Sequence edits to a minibinder against a DUF4174 domain-containing protein

The target is a DUF4174 domain-containing protein.

Target sequence: MKKLTILILLMSWPLVSLAKGPNCYTWPMNMTMVWMKNEKIVDIQDLDESKTKIMQLASEKIKKDLYTQIYHFVFYDKNGNSYEVITKSQASYEECSMSDVNKYLISKNQVHQ

Starting binder sequence: QELKQLAQDIFNEFLRRFILYMEKNKDSSEKEIKKEFKKMFKKLKKSIKNKELRKLLNDPKYERQYKRLIKAFYKN

Predicted structure:
Amino acid sequence: MKKLTILILLMSWPLVSLAKGPNCYTWPMNMTMVWMKNEKIVDIQDLDESKTKIMQLASEKIKKDLYTQIYHFVFYDKNGNSYEVITKSQASYEECSMSDVNKYLISKNQVHQ
Amino acid sequence: QELKQLAQDIFNEFLRRFILYMEKNKDSSEKEIKKEFKKMFKKLKKSIKNKELRKLLNDPKYERQYKRLIKAFYKN
Repeated sequence: MKKLTILILLMSWPLVSLAKGPNCYTWPMNMTMVWMKNEKIVDIQDLDESKTKIMQLASEKIKKDLYTQIYHFVFYDKNGNSYEVITKSQASYEECSMSDVNKYLISKNQVHQ
Repeated sequence: QELKQLAQDIFNEFLRRFILYMEKNKDSSEKEIKKEFKKMFKKLKKSIKNKELRKLLNDPKYERQYKRLIKAFYKN
């Protein structure tokens, strides 16, 4: 009987913590990379995309199939410098680019030689 | 729903790789880059075996998205 109770508790956790909205991180990521190039923050070819850290901080439903999403990105260049950006955008399951992407450079850290 | 998400994921990954292409081809005009995008995207769609996924990638929203990205890339 304890095995069945443990299984029920485990199955209920995903239902309580279900993430809302589409997985749309790539659109704000792409727009941020272009933005950083345009602002002379870092050249796109200098980024090491394999090291990019991505986290969805929030996804709030505002109406049927429309979500406000907040992403946290940490980009790294090939010298180990890091660039921390927060984005805000709206997305739906039909289209990730429902709004412009607001970008906020939080930090720029240079690794000293 | 799953196929629609997959189409968006494929398109955005293609855009990401196309950003790198544009960076290596800075001397190309915006008009030339749009023409090249259309050619490369058409080749991508032809390589997709799933018929429904190919149809999803013909949605005009993807044209709006790549034009917005290319325009942003060429802004000073």

All structures and effects on binding described here are computed, not measured, and reflect how a structure prediction judges the interface.

1. The binder mutant E23->R + R64->L ranks lower than the starting design. Beforehand, E23 rests against target Q45, near the like-charged D43, and R64 forms a salt bridge with target E95. The mutant cannot be placed reliably on the target, so loss of that bridge is only a possible explanation.

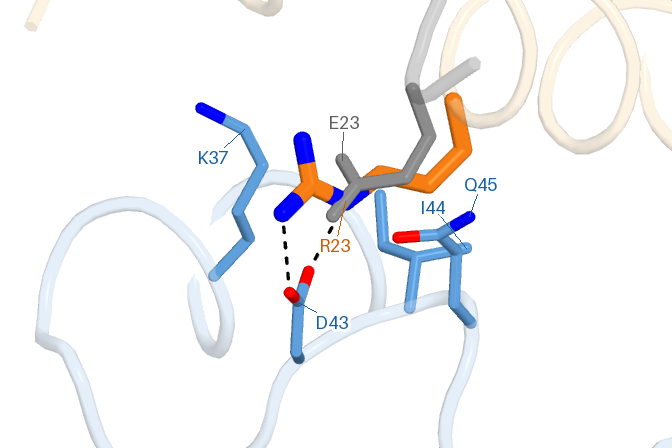
E23->R is shown with the old side chain in gray, the new one in orange, and target K37, D43, I44 and Q45 in blue. The close-ups each come from a single predicted structure, whose polar contacts are dashed; the text follows the consensus of the predictions, so the two can differ.

2. Q1->F + E23->S ranks about level with the starting design, which is retained. Serine removes the negative charge near target D43, touches target I44 and Q45, and hydrogen-bonds to the latter through its backbone. F1 finds no lasting partner, and binder R68 loses its bond to the backbone of target S99.

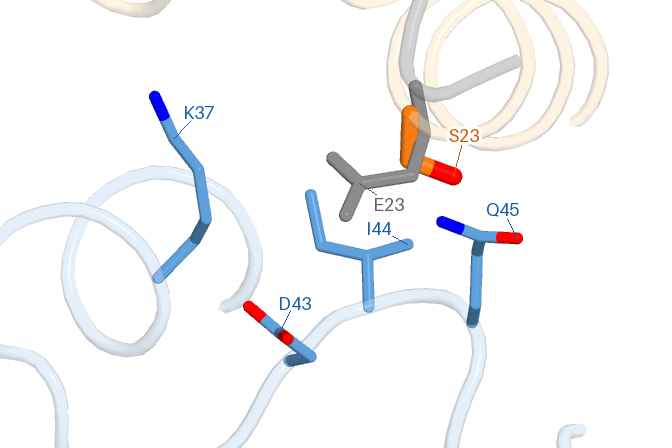
E23->S is shown beside target K37, D43, I44 and Q45.

3. Q5->M + F73->Y is favored by the calculation and becomes the best design so far. In the first helix, M5 trades a hydrogen bond to the backbone of target N23 for packing against target P22 and Y93, whose rings suit a flexible nonpolar chain. In the fourth helix, Y73 keeps the contacts phenylalanine makes with target V34 and K37. Neither edit can be credited alone.

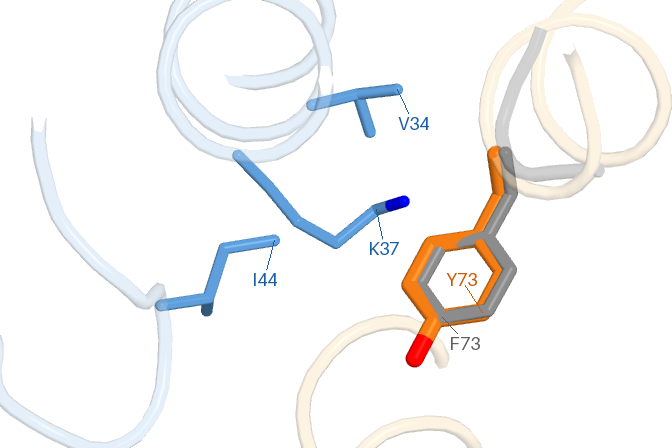
F73->Y is shown with target V34, K37 and I44.

4. L20->Y is predicted to strengthen binding greatly and is carried forward. Leucine only grazes target I44 and E49, whereas tyrosine lies against target M33 and I44. The larger ring probably covers a hydrophobic patch that leucine hardly reaches. Nearby, binder R16 gains packing with target M29 and a hydrogen bond to target N30.

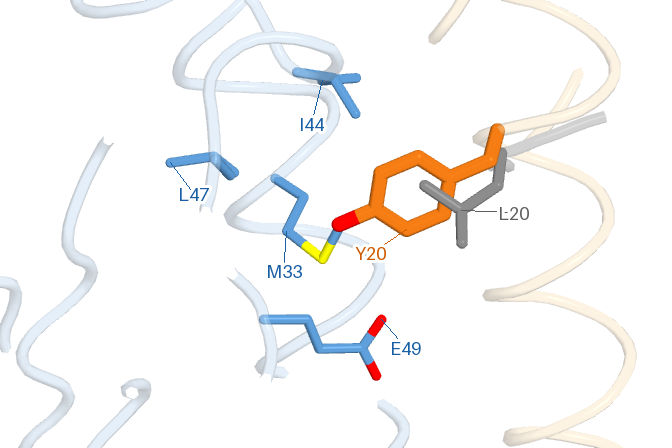
L20->Y is shown among target M33, I44, L47 and E49.

5. Q8->E + E23->D comes out ahead in the prediction, and both edits are kept. E8 still touches target E95 and bonds to the backbone of target C96, but gives up glutamine's bonds to target Y93 and E94. D23 stays against target I44 and adds packing and a hydrogen bond at target Q45, which binder Y20 and K24 now also engage. A closer fit there may explain the gain, although the edits are not separated.

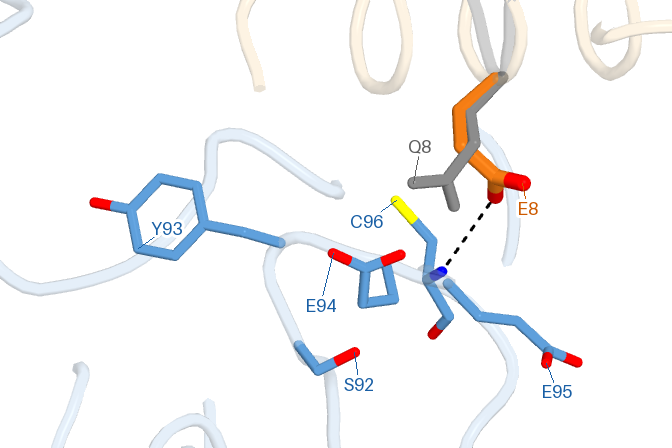
Q8->E is shown beside target residues S92 through C96.

6. N12->Y + Y20->H is a much poorer predicted binder than the best design so far. Y12 spreads over target T26, W27 and C96 but forfeits asparagine's hydrogen bonds to target N30. H20 bonds to target E49 while leaving target M33. Either exchange could be responsible.

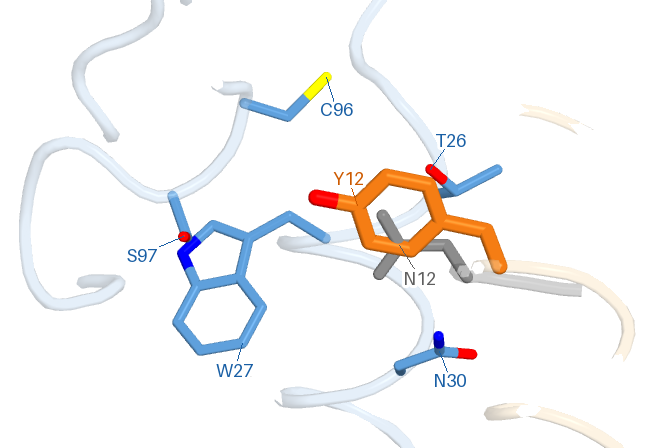
N12->Y is shown with target T26, W27, N30, C96 and S97.

7. L69->F leaves the ranking essentially unchanged and is not adopted. Leucine touches target N30, M31 and V34, while phenylalanine keeps only V34. The added bulk appears to be tolerated without bringing any benefit.

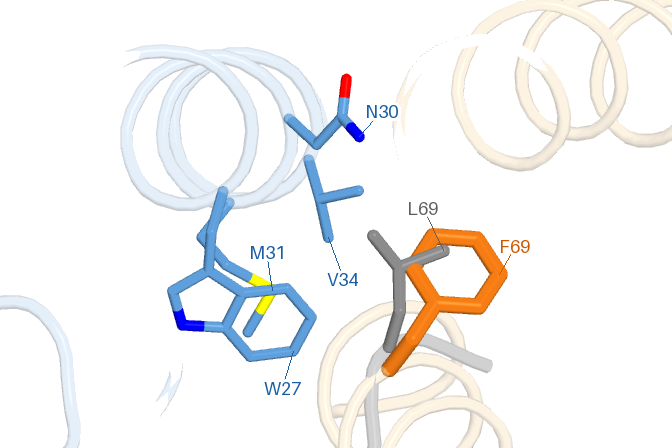
L69->F is shown near target W27, N30, M31 and V34.

8. The calculation strongly disfavors Y73->Q. Tyrosine lies against target V34, K37 and I44, and with glutamine no dependable binding arrangement emerges. Because this edit stands alone, it suggests that a flexible polar amide cannot replace the ring on this largely nonpolar surface.

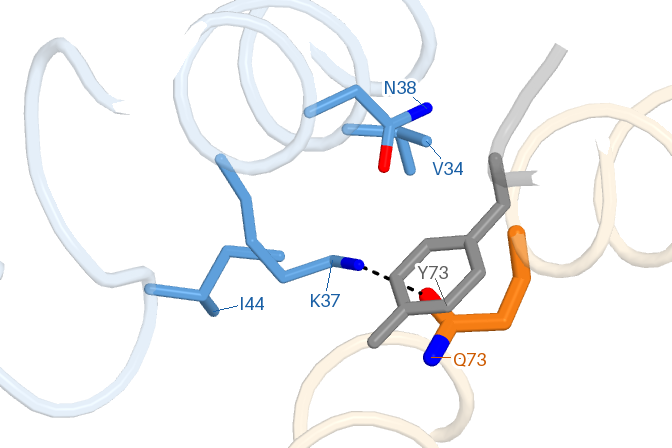
Y73->Q is shown with target V34, K37, N38 and I44.

9. R16->I + D23->Q ranks far lower. R16 ordinarily runs along target M29, N30 and M33, hydrogen-bonds to N30 and pairs with target E49, while D23 engages target I44 and Q45. The mutant's placement is too uncertain for its contacts to be read, but isoleucine could supply neither arginine's charge nor its side-chain hydrogen bond.

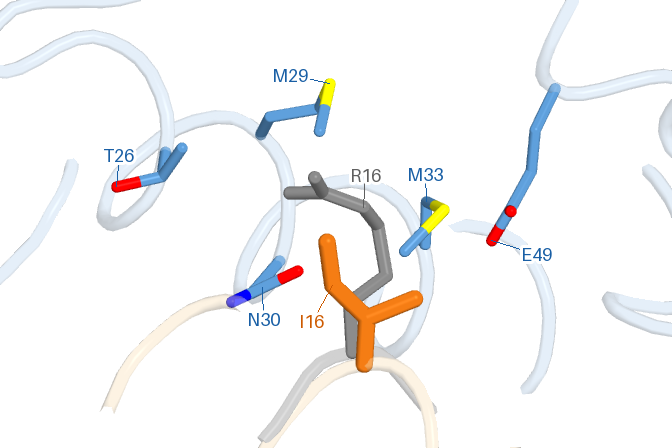
R16->I is shown among target T26, M29, N30, M33 and E49.

10. Y20->E + A72->G falls far behind in the prediction. No trustworthy complex results, so the reasons are conjectural. Glutamate puts a charge where the ring covers target M33 and I44, and glycine may loosen the helix where the backbone of A72 bonds to target N38.

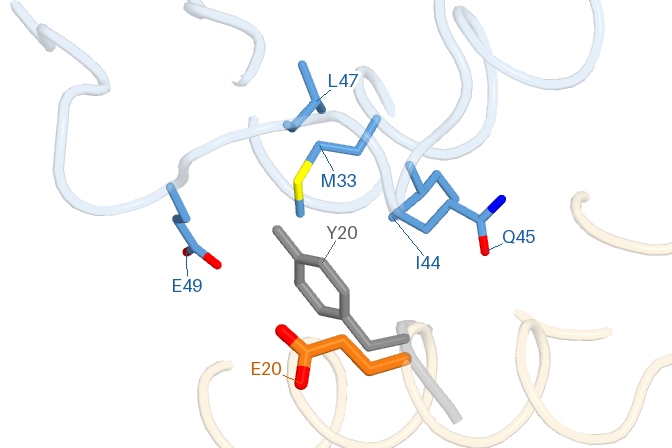
Y20->E is shown with target M33, I44, Q45, L47 and E49.

11. Q1->W + I19->F is predicted to weaken binding substantially. The partners are unchanged: target Y93 for position 1, and target N30, V34 and I44 for position 19. However, binder Y20 loses its packing with target M33 and its bond to target Q45, so the bulkier F19 may be displacing its neighbor.

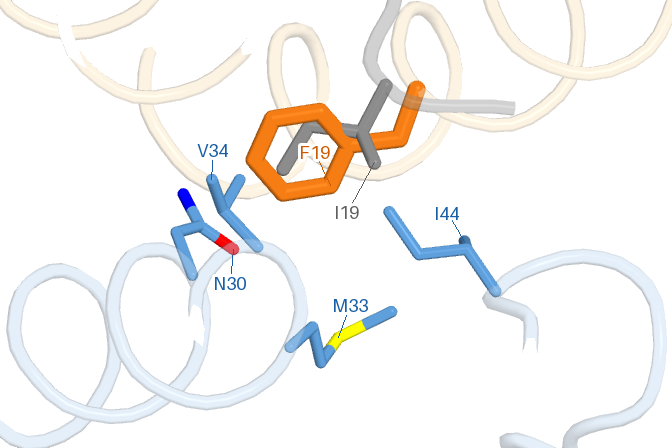
I19->F is shown against target N30, M33, V34 and I44.

12. E8->N + N12->F is heavily disfavored by the calculation. N8 lets go of target E95 and C96, while F12 touches target T26 and W27 without bonding to target N30. Binder Q1, K4 and M5 also lose packing against the target loop at Y93 and E94. As with tyrosine, a ring at position 12 may push the start of the helix out of place.

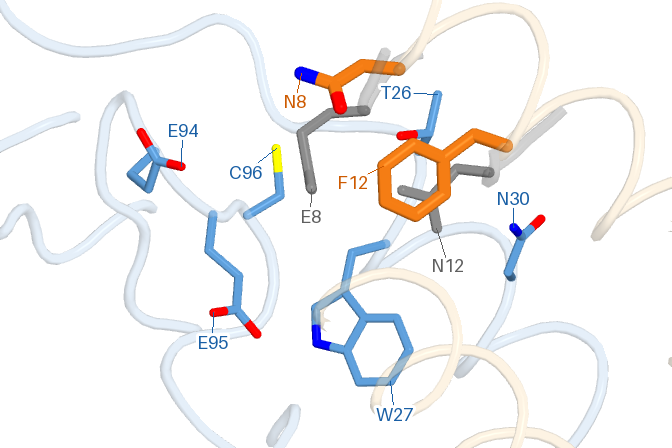
E8->N + N12->F is shown with target T26, W27, N30, E94, E95 and C96.

13. E8->N + A72->V is a poorer predicted binder. Valine keeps the backbone bond to target N38 and adds packing with target M31 and V34. N8 bonds to the backbone of target E94 instead of engaging target E95 and C96. The shorter residue at position 8 may be the liability, though valine also fits helices less well than alanine.

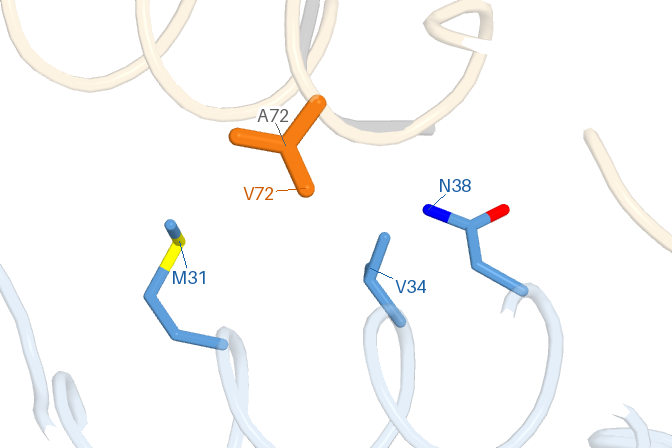
A72->V is shown beside target M31, V34 and N38.

14. D9->H + S28->L ranks higher and becomes the best design so far. Position 9 only brushes the target, at N23 and T26 before the edit and at Y25 and T26 after it, and loop position 28 has no persistent contact in either form. Binder D23 gains a further hydrogen bond to target Q45, but other interactions lapse, and the contacts do not explain the improvement.

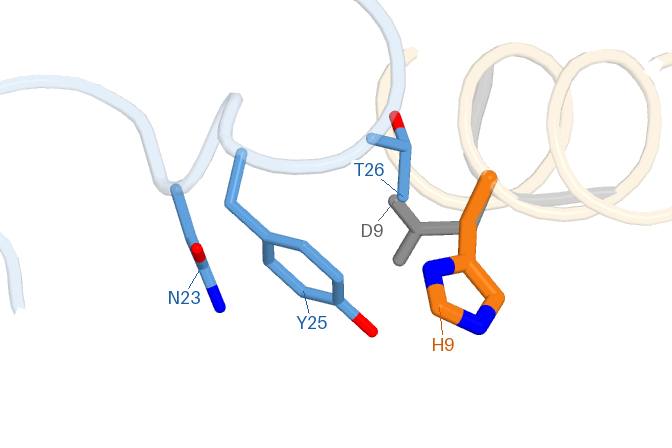
D9->H is shown near target N23, Y25 and T26.

15. K24->Y + Y73->N comes out behind this new design in the prediction. Y24 scarcely reaches target Q45, against which lysine packs. N73 hydrogen-bonds to target K37 but abandons the ring's packing with target V34, K37 and I44, again suggesting that an amide is a poor substitute here.

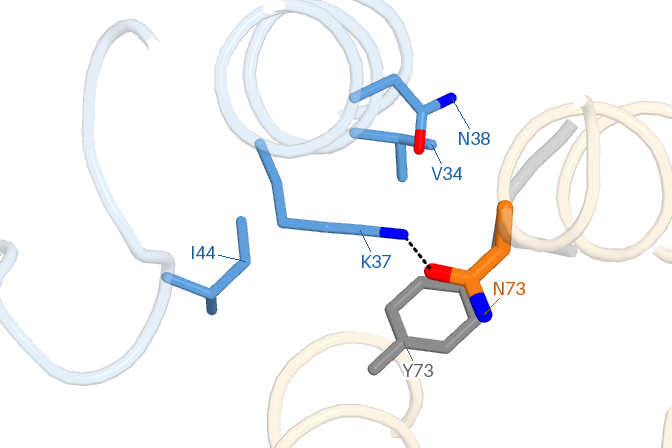
Y73->N is shown with target V34, K37, N38 and I44.

16. With R16->E + Q65->V, predicted binding is much weaker. E16 faces target E49 with a like charge in place of a salt bridge, and loses arginine's packing. V65 gives up a hydrogen bond to target S97 while gaining contact with target W27. Charge reversal is a plausible cause, although it is not isolated.

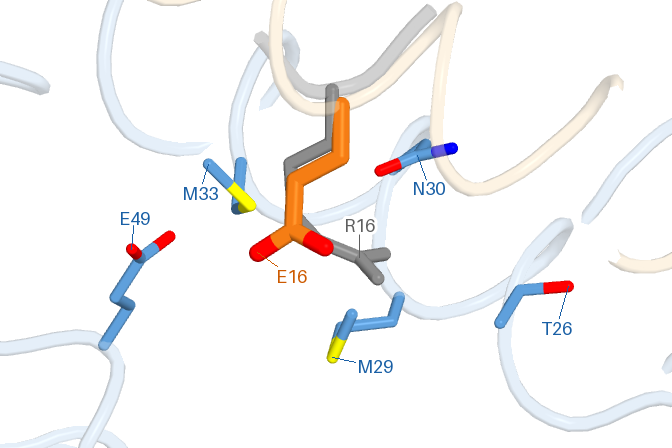
R16->E is shown among target T26, M29, N30, M33 and E49.

17. Y20->G ranks far lower. Glycine retains none of tyrosine's contacts with target M33, I44 and Q45, and binder R17 also loses its salt bridge to target E49. Together with the gain over leucine, this suggests that the position needs a large side chain to fill the patch.

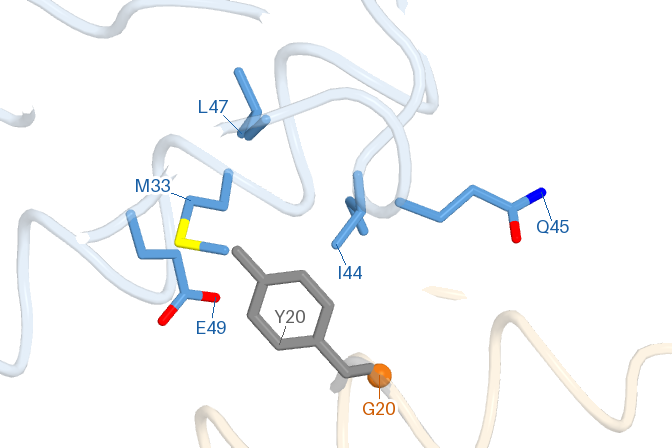
Y20->G is shown beside target M33, I44, Q45, L47 and E49.

18. R16->M makes a much poorer predicted binder. Methionine touches target M33 and E49, but forms neither the salt bridge to E49 nor the hydrogen bond to target N30. Binder N12 loses its own side-chain bond to N30 as well. A long chain thus seems insufficient without arginine's charged, hydrogen-bonding tip.

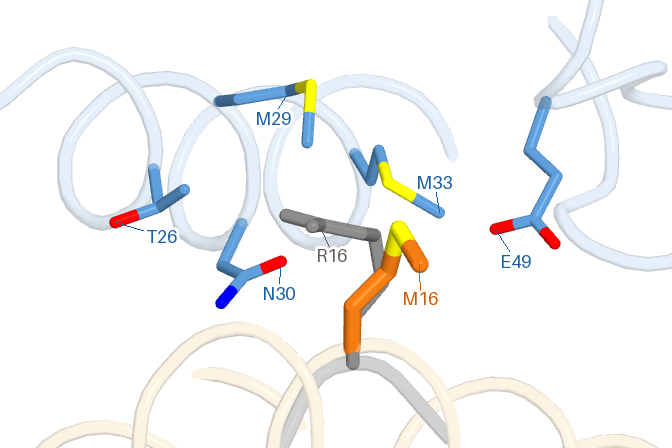
R16->M is shown with target T26, M29, N30, M33 and E49.

19. Y20->H + Y73->L is strongly disfavored by the calculation. H20 again exchanges packing with target M33 for contact with target E49, and L73 holds target V34 and K37 but no longer reaches target I44. Both smaller residues cover less nonpolar surface, which probably outweighs histidine's new hydrogen bond to E49.

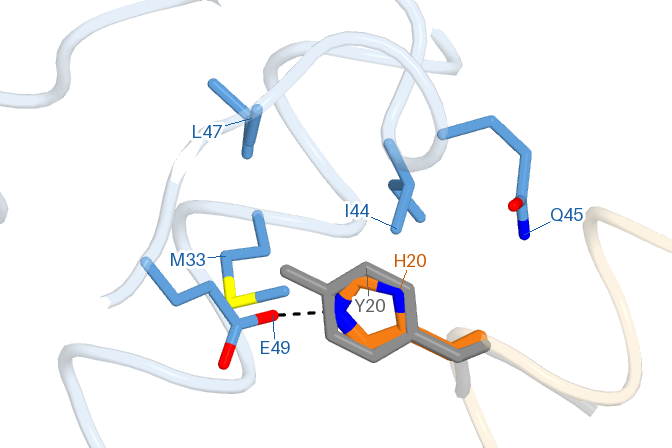
Y20->H is shown among target M33, I44, Q45, L47 and E49.

The best design overall is mutant 14, which carries Q5->M + Q8->E + D9->H + L20->Y + E23->D + S28->L + F73->Y. It ranks far higher than the starting design, and its interface is predicted with confidence.

Final binder sequence: QELKMLAEHIFNEFLRRFIYYMDKNKDLSEKEIKKEFKKMFKKLKKSIKNKELRKLLNDPKYERQYKRLIKAYYKN

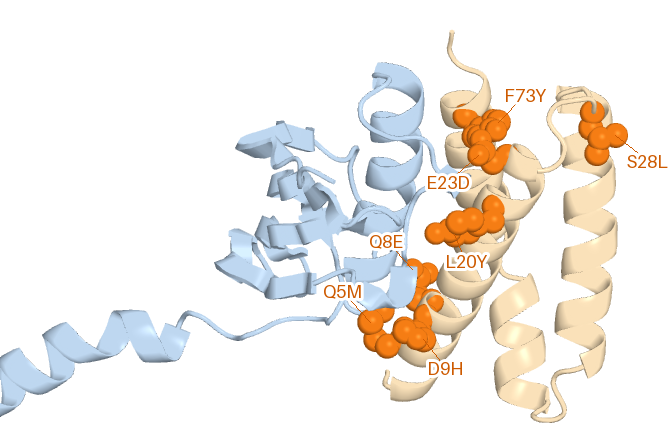
The final complex is shown with the target in pale blue, the binder in pale orange, and side chains that differ from the start as orange spheres.

The predictions favor a binder that covers the target's hydrophobic patch with large aromatic rings: Y20 against target M33 and I44, and Y73 against target V34, K37 and I44. They also favor arginine at position 16, which combines packing with a hydrogen bond to target N30 and a salt bridge to target E49. Single edits support each of these choices.

Paired edits point, less firmly, to a small hydrogen-bonding N12 at target N30, an aliphatic I19 at target V34, a short polar D23 at target Q45, and a nonpolar M5 and acidic E8 along the target loop from Y93 to C96. Binder K4, R64 and R68 meet the acidic target residues E94, E95 and D100 in the model, though none is tested alone.

The calculations argue against shrinking the ring at position 20, placing an amide at 73, and removing or reversing the charge at 16. Aromatic bulk at positions 12 and 19 is probably also best avoided, since it accompanies the loss of neighboring contacts.